# How a nanobody reads the Asp49 helix of a winged helix-turn-helix regulator

## The target and its site

The target is a winged helix-turn-helix transcriptional regulator from Nitrososphaera, possibly just one domain of it. Proteins of this family typically use the fold to bind DNA.

Target sequence: MKRDRRNFYPSLRVISKILRILLENPTITRTDLCQKAGLNYSRFLNHLDWLGQKGIIELKLDSCRVVVTLTKNGREFTMMLNQNNIR

The binder is a nanobody, a single antibody domain that makes contact mainly through three loops: CDR1, CDR2 and CDR3.

Starting nanobody: QVQLQESGGGLVEAGGSLRLSCLGSGLAIALYSVGWFRQAPGKEREFVASISFSGGTTNYADSVKGRFTISRDNAKNTVYLQMSSLKPEDTAVYYCAGRSGINYKVWGQGTQVTVSS

Structure prediction before any mutation:
């Protein structure tokens, strides 16, 4: 039970912060993204998993590194959040 | 060249157990959320279970909840499906698939599971 989170509910503030960083850094490692977001790693991974499940981000190899990138749907979602000024 | 290889299928008595493996041969499975699907003869392929790329979130079809467990070991480049309390209706070819973005883009060749009564 305990660690399954039973329907993890992401923080919109954290999601918005991660997405803003990804817009400014189109190719960034998970470690650098976590550091820029100022999150502990467990909370970061939960949010990253959620973003991946929604098709907002994906992981790719770039020069033998695993990087996080916004998908087309993720860029559209991010622009929608910015237009609506949802925090 | 095959990028995902399923193994562990076979013939098993009802009530028995099997563990399927999905090996990333030629790709880093850690990049993907992984799903297991199955297809019985004459039926459409159906979702069985999935696991997020960090392993923190899993999902199961109602028909397998409580009996099947999906897990991953990224260090071994492998995803597992532990199947318990098997029933004849679980008989199918089982496929693993890697999801990047919104679609499952990489598919294995499948492994046959046959459950006899």
């Amino acid at each position: 039970m305990k660690r399954d989170r039973r329907n993890f509910y992401p923080s919109l503030r954290v999601i918005s912060k991660i997405l803003r960083i990804l817009l400014e850094n189109p190719t960034i490692t998970r470690t650098d993204l976590c550091q820029k977001a100022g999150l502990n790693y467990s909370r970061f991974l939960n949010h990253l998993d959620w973003l991946g499940q929604k098709g907002i981000i994906e992981l790719k190899l770039d020069s033998c590194r695993v990087v996080v990138t916004l998908t087309k749907n993720g860029r559209e979602f991010t622009m929608m959040l910015n237009q609506n000024n949802i925090r | 060249q095959v990028q995902l290889q399923e193994s562990g299928g076979g013939l098993v008595e009802a009530g028995g157990s099997l563990r399927l493996s999905c090996l990333g041969s030629g790709l880093a499975i850690a990049l993907y959320s992984v799903g297991w699907f199955r297809q019985a003869p004459g039926k459409e392929r159906e979702f069985v279970a999935s696991i997020s790329f960090s392993g923190g979130t899993t999902n199961y079809a109602d028909s397998v909840k409580g009996r099947f467990t999906i897990s991953r070991d990224n260090a071994k480049n492998t995803v597992y499906l532990q199947m318990s309390s098997l029933k004849p209706e679980d008989t199918a070819v089982y496929y693993c698939a890697g999801r990047s973005g919104i679609n499952y883009k990489v598919w294995g060749q499948g492994t046959q599971v046959t459950v006899s009564s």

Residues are numbered sequentially along each chain shown, not by an antibody scheme.

The site combines a target helix carrying Asp49, Trp50 and Gln53 with the neighboring strands around Glu58, Leu59 and Leu61. In the starting model, the binder's Ser52, Ser54 and Gly56 (all CDR2) hydrogen-bonded to the target's Asp49, while Leu31 (CDR1) and Phe53 (CDR2) covered greasier ground around Leu59. From CDR3, Arg99 bonded to the backbone of Gln53, Ser100 bonded to Glu58, and Ile102 sat against Gly55.

Every effect below rests on how a structure prediction model scored the interface; structures and outcomes alike are computed, not measured.

## The three loops around Asp49, Gln53 and Leu59

The first mutant combined S54N in CDR2 with R99H in CDR3. Per the run, S54N/R99H appeared to compromise binding badly. Ser54 had bonded to the target's Asp49 through both backbone and side chain, and Arg99's side chain had reached the backbone of Gln53. The model could not settle on a trustworthy bound arrangement for the mutant, so there are no new contacts to interpret and no way to divide the blame. Both starting residues stayed.

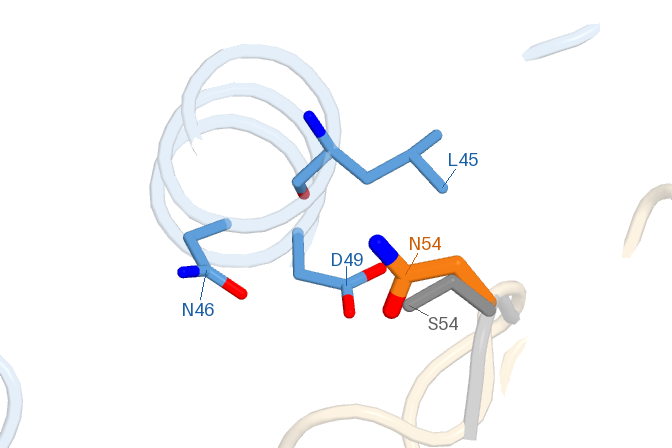
Close-up of S54N laid onto the earlier design's pose, with the old side chain in gray, the new one in orange and the target's Leu45, Asn46 and Asp49 in blue. Each close-up shows one of several predicted models, with close polar atoms joined by dashes; the text counts only contacts that most of the models share.

Next came A30I in CDR1 with I102V in CDR3. Grafting A30I/I102V onto the best design so far was predicted to leave its grip on the target about the same. Ile30 gained only light contact with the target's Arg30 and Val66 beside the Leu59 that Ala30 already grazed. Val102, one carbon smaller than Ile, touched Gly55 more lightly and brushed Lys54. Both changes were small and conservative, which may be why so little moved. Neither was carried forward.

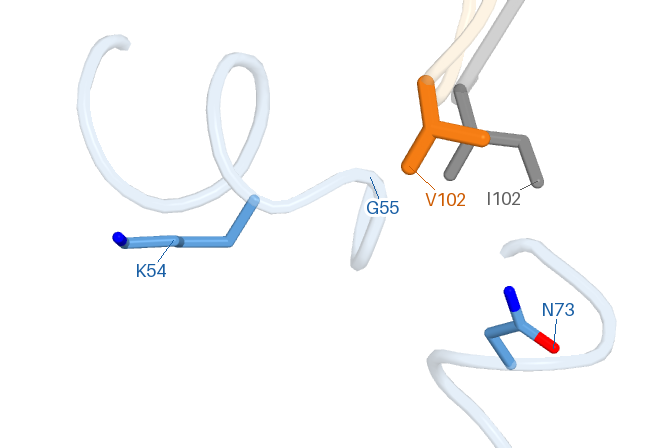
Close-up of I102V, with the target's Lys54, Gly55 and Asn73.

L31I then tested the main CDR1 contact. The mutation likely made the binder neither tighter nor looser than the best design so far. Leu31 had rested against the target's Leu59, Lys60, Leu61 and Val66; Ile31 kept all of these but Leu61. The two side chains are equally greasy and equal in size, so near-equivalence is unsurprising. Leu31 stayed.

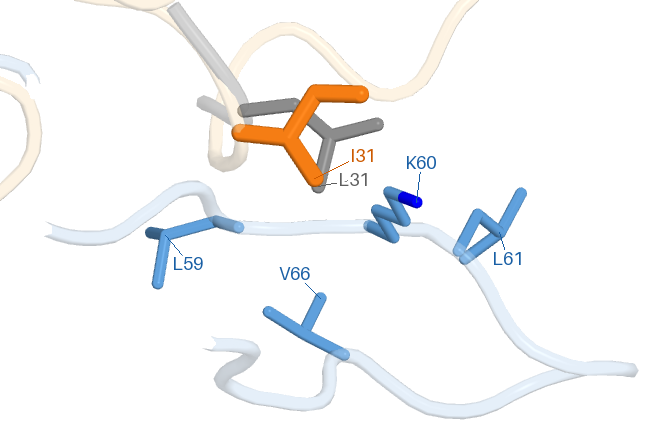
Close-up of L31I, with the target's Leu59, Lys60, Leu61 and Val66.

S54T revisited CDR2. What the mutant did to predicted binding, relative to the best design so far, was essentially nothing. Thr54 kept a side-chain hydrogen bond to the target's Asp49 and added packing there, but lost the backbone bond. Nearby, Thr57 gained a bond to Asp49 while Ser52 and Phe53 lost their packing on it. Thr retains Ser's hydroxyl, which probably explains the tolerance. Ser54 stayed.

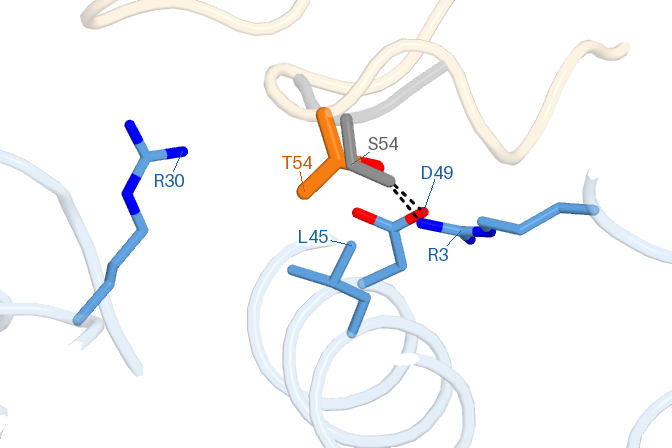
Close-up of S54T, with the target's Arg3, Arg30, Leu45 and Asp49.

S100H moved to CDR3. Set against the best design so far, it was predicted to underperform. Ser100's side chain had hydrogen-bonded to the target's Glu58. His100 lay against Glu58 instead and bonded to the backbone of Leu59. The larger ring seems to have exchanged a direct polar contact with an acidic residue for a less useful one. Ser100 stayed.

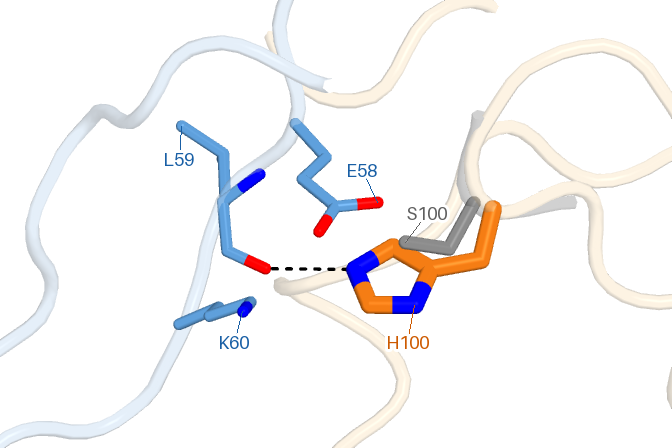
Close-up of S100H, with the target's Glu58, Leu59 and Lys60.

T57G in CDR2 was paired with R99S in CDR3. The T57G/R99S mutant looked like a far worse binder than the best design so far, as modelled. Thr57 had made only light contact with the target's Asp49, whereas Arg99 held the backbone of Gln53. Again the model gave no reliable bound arrangement. Both mutations shorten a side chain, so lost reach is a plausible cause, but the pair cannot be separated. Neither was kept.

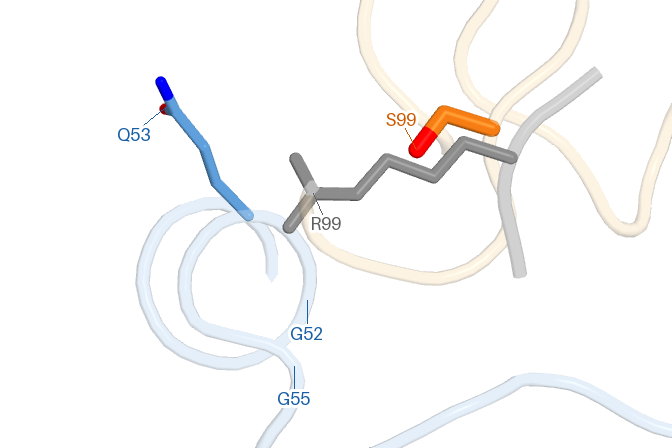
Close-up of R99S, with the target's Gly52, Gln53 and Gly55.

## The far end of CDR2

G56R and T58V were introduced together. Per the run, G56R/T58V appeared to boost binding, and both mutations were carried forward. Gly56 had offered only a backbone bond to the target's Asp49. Arg56 bonded through its side chain to Ser42 and Asn46 and packed on Ser42 and Leu45, extending the interface along the helix. Val58 merely grazed Lys2 and Arg5, where Thr58 had made no steady contact. Arg56's long, polar side chain is the likelier contributor, though this mutant alone does not prove it.

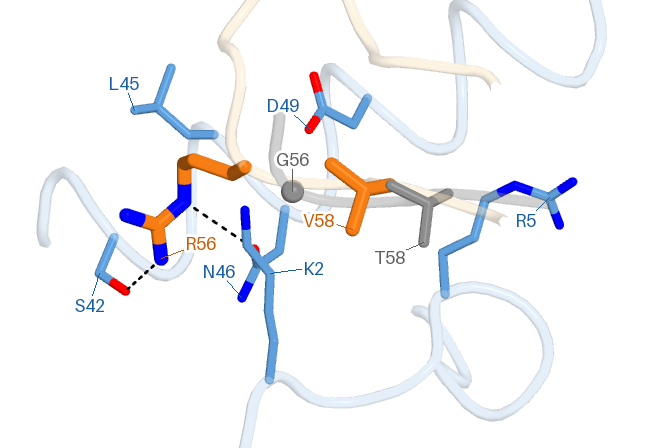
Close-up of G56R/T58V, with the target's Lys2, Arg5, Ser42, Leu45, Asn46 and Asp49.

S52Y came next. Grafting it onto the best design so far was predicted to loosen its grip on the target severely. Ser52 had both bonded to and packed on the target's Asp49. Tyr52 kept the packing and added Gln53, but lost its hydrogen bond, while the backbones of Phe53 and Ser54 picked up bonds to Asp49. Those contacts do not account for so large a drop; the bulk of Tyr in a spot that held Ser is one possible cause. Ser52 stayed.

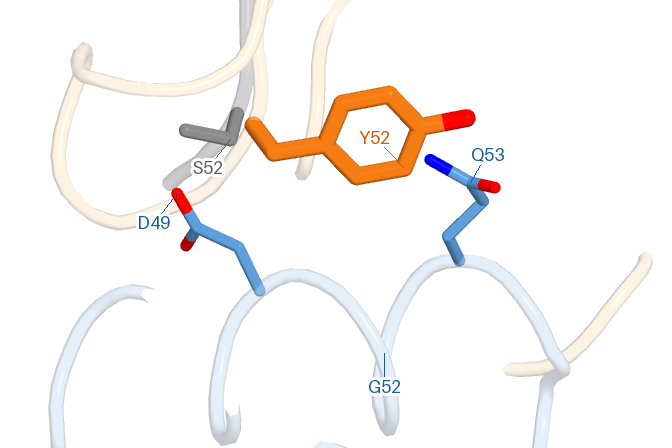
Close-up of S52Y, with the target's Asp49, Gly52 and Gln53.

S54K in CDR2 was then combined with R99Q in CDR3. S54K/R99Q likely made a far looser binder than the best design so far. Ser54 had bonded to the target's Asp49, and Arg99 had bonded to the backbone of Gln53 and packed on its side chain. No dependable arrangement emerged for the mutant. Lys carries a charge opposite to Asp49's, so charge alone would not have predicted this failure, and the pair leaves the cause open. Both old residues stayed.

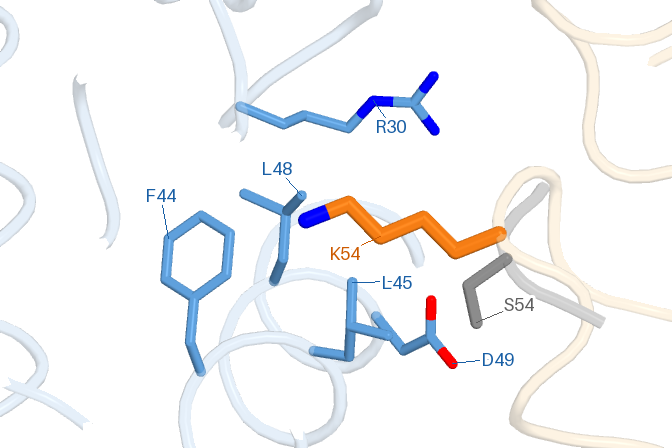
Close-up of S54K laid onto the earlier design's pose, with the target's Arg30, Phe44, Leu45, Leu48 and Asp49.

## CDR3 beside Glu58

G101E placed an acid in CDR3. What it did to predicted binding, relative to the best design so far, was reduce it. Gly101 had lightly touched the target's Gly52, Gly55 and Glu58. Glu101 packed on Thr71 but brought its negative charge close to that of Glu58, and repulsion between them is the likely cost. Gly101 stayed.

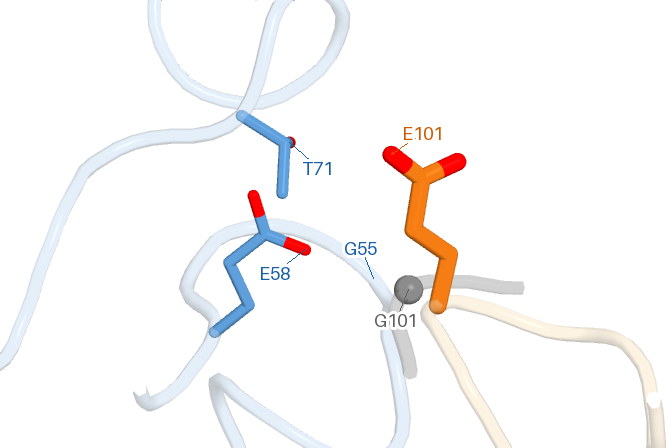
Close-up of G101E, with the target's Gly55, Glu58 and Thr71.

## CDR2 along the helix

R56S tested the newer Arg on its own, with Val58 still in place. Set against the best design so far, the mutant was predicted to underperform. Arg56's bonds to the target's Ser42 and Asn46 vanished, leaving Ser56 with light touches on Leu45, Asn46 and Asp49. Ser is probably too short to reach those partners. This isolates a predicted benefit of Arg over Ser here, and Arg56 stayed.

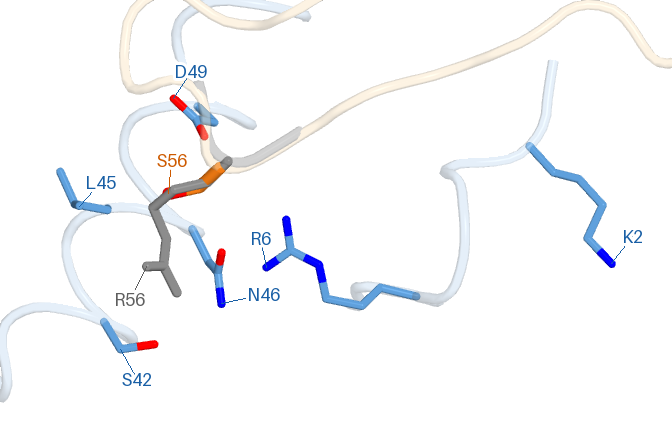
Close-up of R56S, with the target's Lys2, Arg6, Ser42, Leu45, Asn46 and Asp49.

T57I was tried next door. The mutant looked like a better binder than the best design so far, by the model's estimate, and Ile57 was carried forward. Thr57 had bonded to and packed on the target's Asp49. Ile57 gave up that bond but packed on Asp49, Trp50 and Gln53. Around it, Ser33 gained a bond to Gln53 and Ser54 a backbone bond to Asp49, while Phe53 lost its contact with Leu48. A larger, greasier side chain plausibly suits a spot beside Trp50.

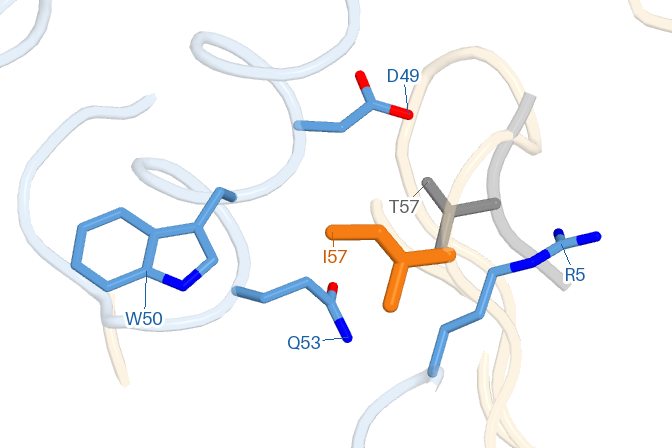
Close-up of T57I, with the target's Arg5, Asp49, Trp50 and Gln53.

S52D returned to the center of CDR2. Per the run, it appeared to compromise binding badly. Ser52 had bonded to the target's Asp49 and packed on Asp49 and Gln53. With Asp52 the model found no reliable arrangement. Two acids facing each other would be expected to repel. Ser52 stayed.

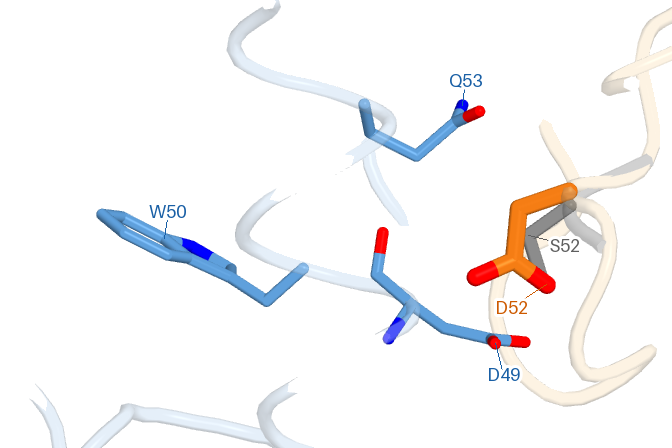
Close-up of S52D laid onto the earlier design's pose, with the target's Asp49, Trp50 and Gln53.

## CDR1 and CDR2 over Gln53 and Leu59

S33P in CDR1 was joined by F53S in CDR2. Grafting S33P/F53S onto the best design so far was predicted to loosen its grip severely. Ser33's bond to the target's Gln53 disappeared, and Ser53 only grazed Asp49 and Leu59 where Phe53 had packed on Gly52 and Leu59. Backbone bonds from Ser54 and Gly55 to Asp49 were lost too, though Arg99 gained one to Gln53. Pro33 lacks a hydroxyl and Ser53 lacks an aromatic ring, so either could have contributed. Both old residues stayed.

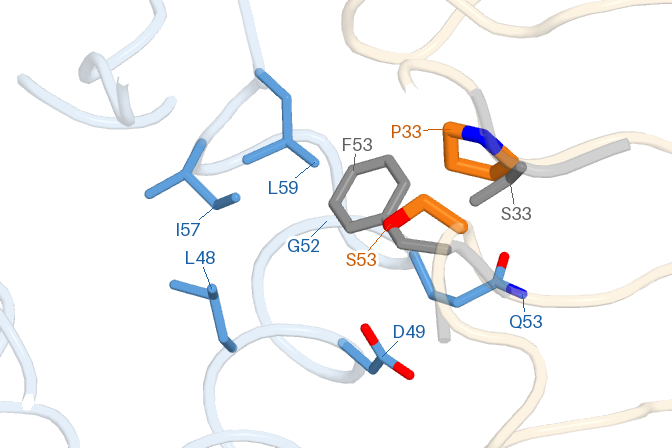
Close-up of S33P/F53S, with the target's Leu48, Asp49, Gly52, Gln53, Ile57 and Leu59.

## CDR2 and CDR3 at either end of the helix contact

R56H was paired with R99E. The two mutations likely made a far looser binder than the best design so far. His56 still bonded to the target's Asn46 and packed on Leu45, but lost Ser42 and the backbone bonds to Arg5 and Asp49. Glu99 only brushed Gln53, whose backbone Arg99 had held. Contacts from Leu31, Ser33 and Gly55 also thinned. Lost hydrogen bonding at both positions is a reasonable explanation, with the shares unknown. Both Arg residues stayed.

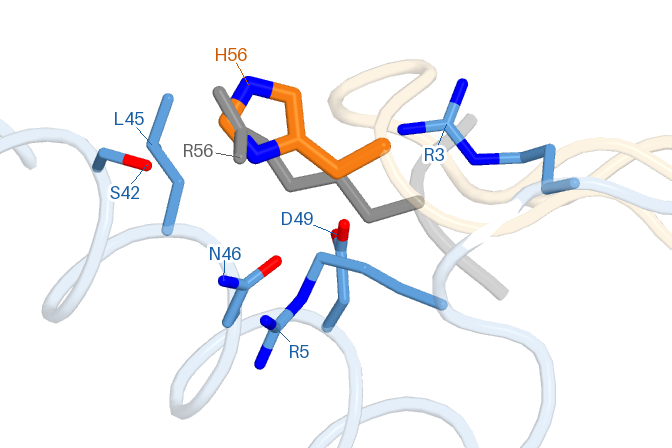
Close-up of R56H, with the target's Arg3, Arg5, Ser42, Leu45, Asn46 and Asp49.

S54T reappeared, now with N59V. What S54T/N59V did to predicted binding, relative to the best design so far, was reduce it. Thr54 kept both of Ser54's bonds to the target's Asp49 and added packing. Val59 exchanged a light touch on Gln53 for light touches on Arg3 and Asp4, and Gly55 lost its backbone bond to Asp49. S54T alone had been neutral in an earlier background, so suspicion falls on N59V, without proof. Neither was kept.

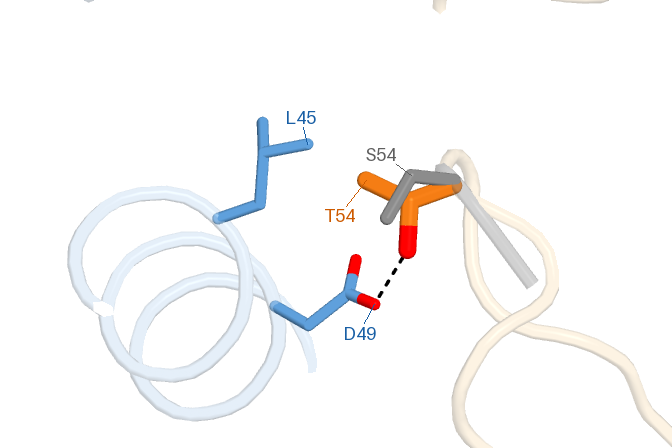
Close-up of S54T, with the target's Leu45 and Asp49.

R99Q was finally tested alone. Set against the best design so far, it was predicted to outperform it, and Gln99 was carried forward. Arg99's side chain had bonded to the backbone of the target's Gln53; Gln99's bonded to the backbones of both Gly52 and Gln53 and packed on Gln53. Asn59 gained a bond to Gln53, and Gly101 a backbone bond to Glu58, while Leu31 lost Leu61 and Ser33 its bond to Gln53. A neutral amide, well suited to hydrogen bonding with backbone, probably fits here.

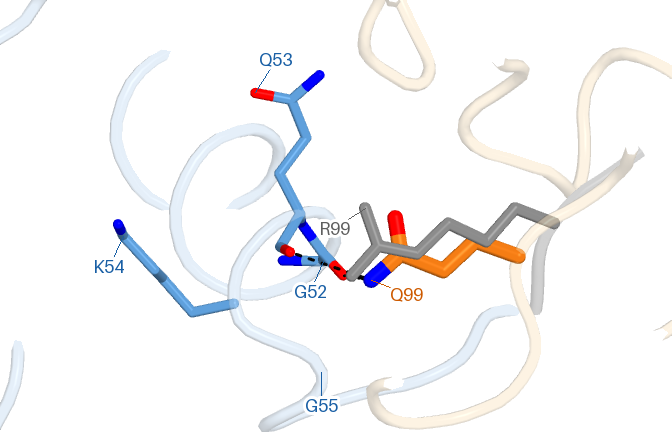
Close-up of R99Q, with the target's Gly52, Gln53, Lys54 and Gly55.

## The finished interface

The best design overall carries G56R, T57I, T58V and R99Q, and was predicted to be far better than the start.

Final nanobody: QVQLQESGGGLVEAGGSLRLSCLGSGLAIALYSVGWFRQAPGKEREFVASISFSGRIVNYADSVKGRFTISRDNAKNTVYLQMSSLKPEDTAVYYCAGQSGINYKVWGQGTQVTVSS

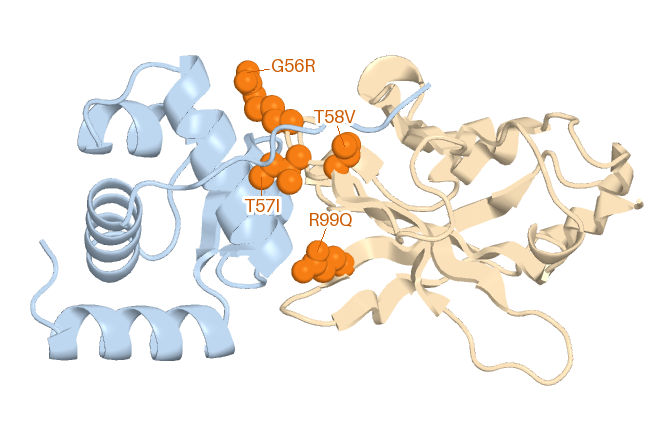
The whole final complex, with the target in pale blue, the binder in pale orange and the side chains that differ from the start as orange spheres.

## What this target wants from a binder

The predictions favor a CDR2 that runs along the target's helix. Position 52 wants a small hydroxyl beside Asp49: both Tyr and Asp were costly. Position 54 wants Ser, with Thr tolerated at least once; Asn and Lys appeared only in failed pairs. Position 56 favors a long, polar Arg reaching Ser42 and Asn46, and position 57 a greasy Ile against Trp50. Phe53 and Asn59 look worth keeping, although their replacements were tested only in pairs. Val58 came along with Arg56, so its own value is unknown.

In CDR1, position 31 needs a greasy side chain, Leu or Ile, over Leu59 and Val66. In CDR3, position 99 favors Gln bonding to the helix backbone; His, Ser and Glu each failed only alongside another mutation. Ser100 suits Glu58 better than His did, Gly101 should not become acidic, and position 102 accepts a modest greasy residue.

Above all, the predictions advise against adding negative charge near Asp49 or Glu58, and against bulk at position 52.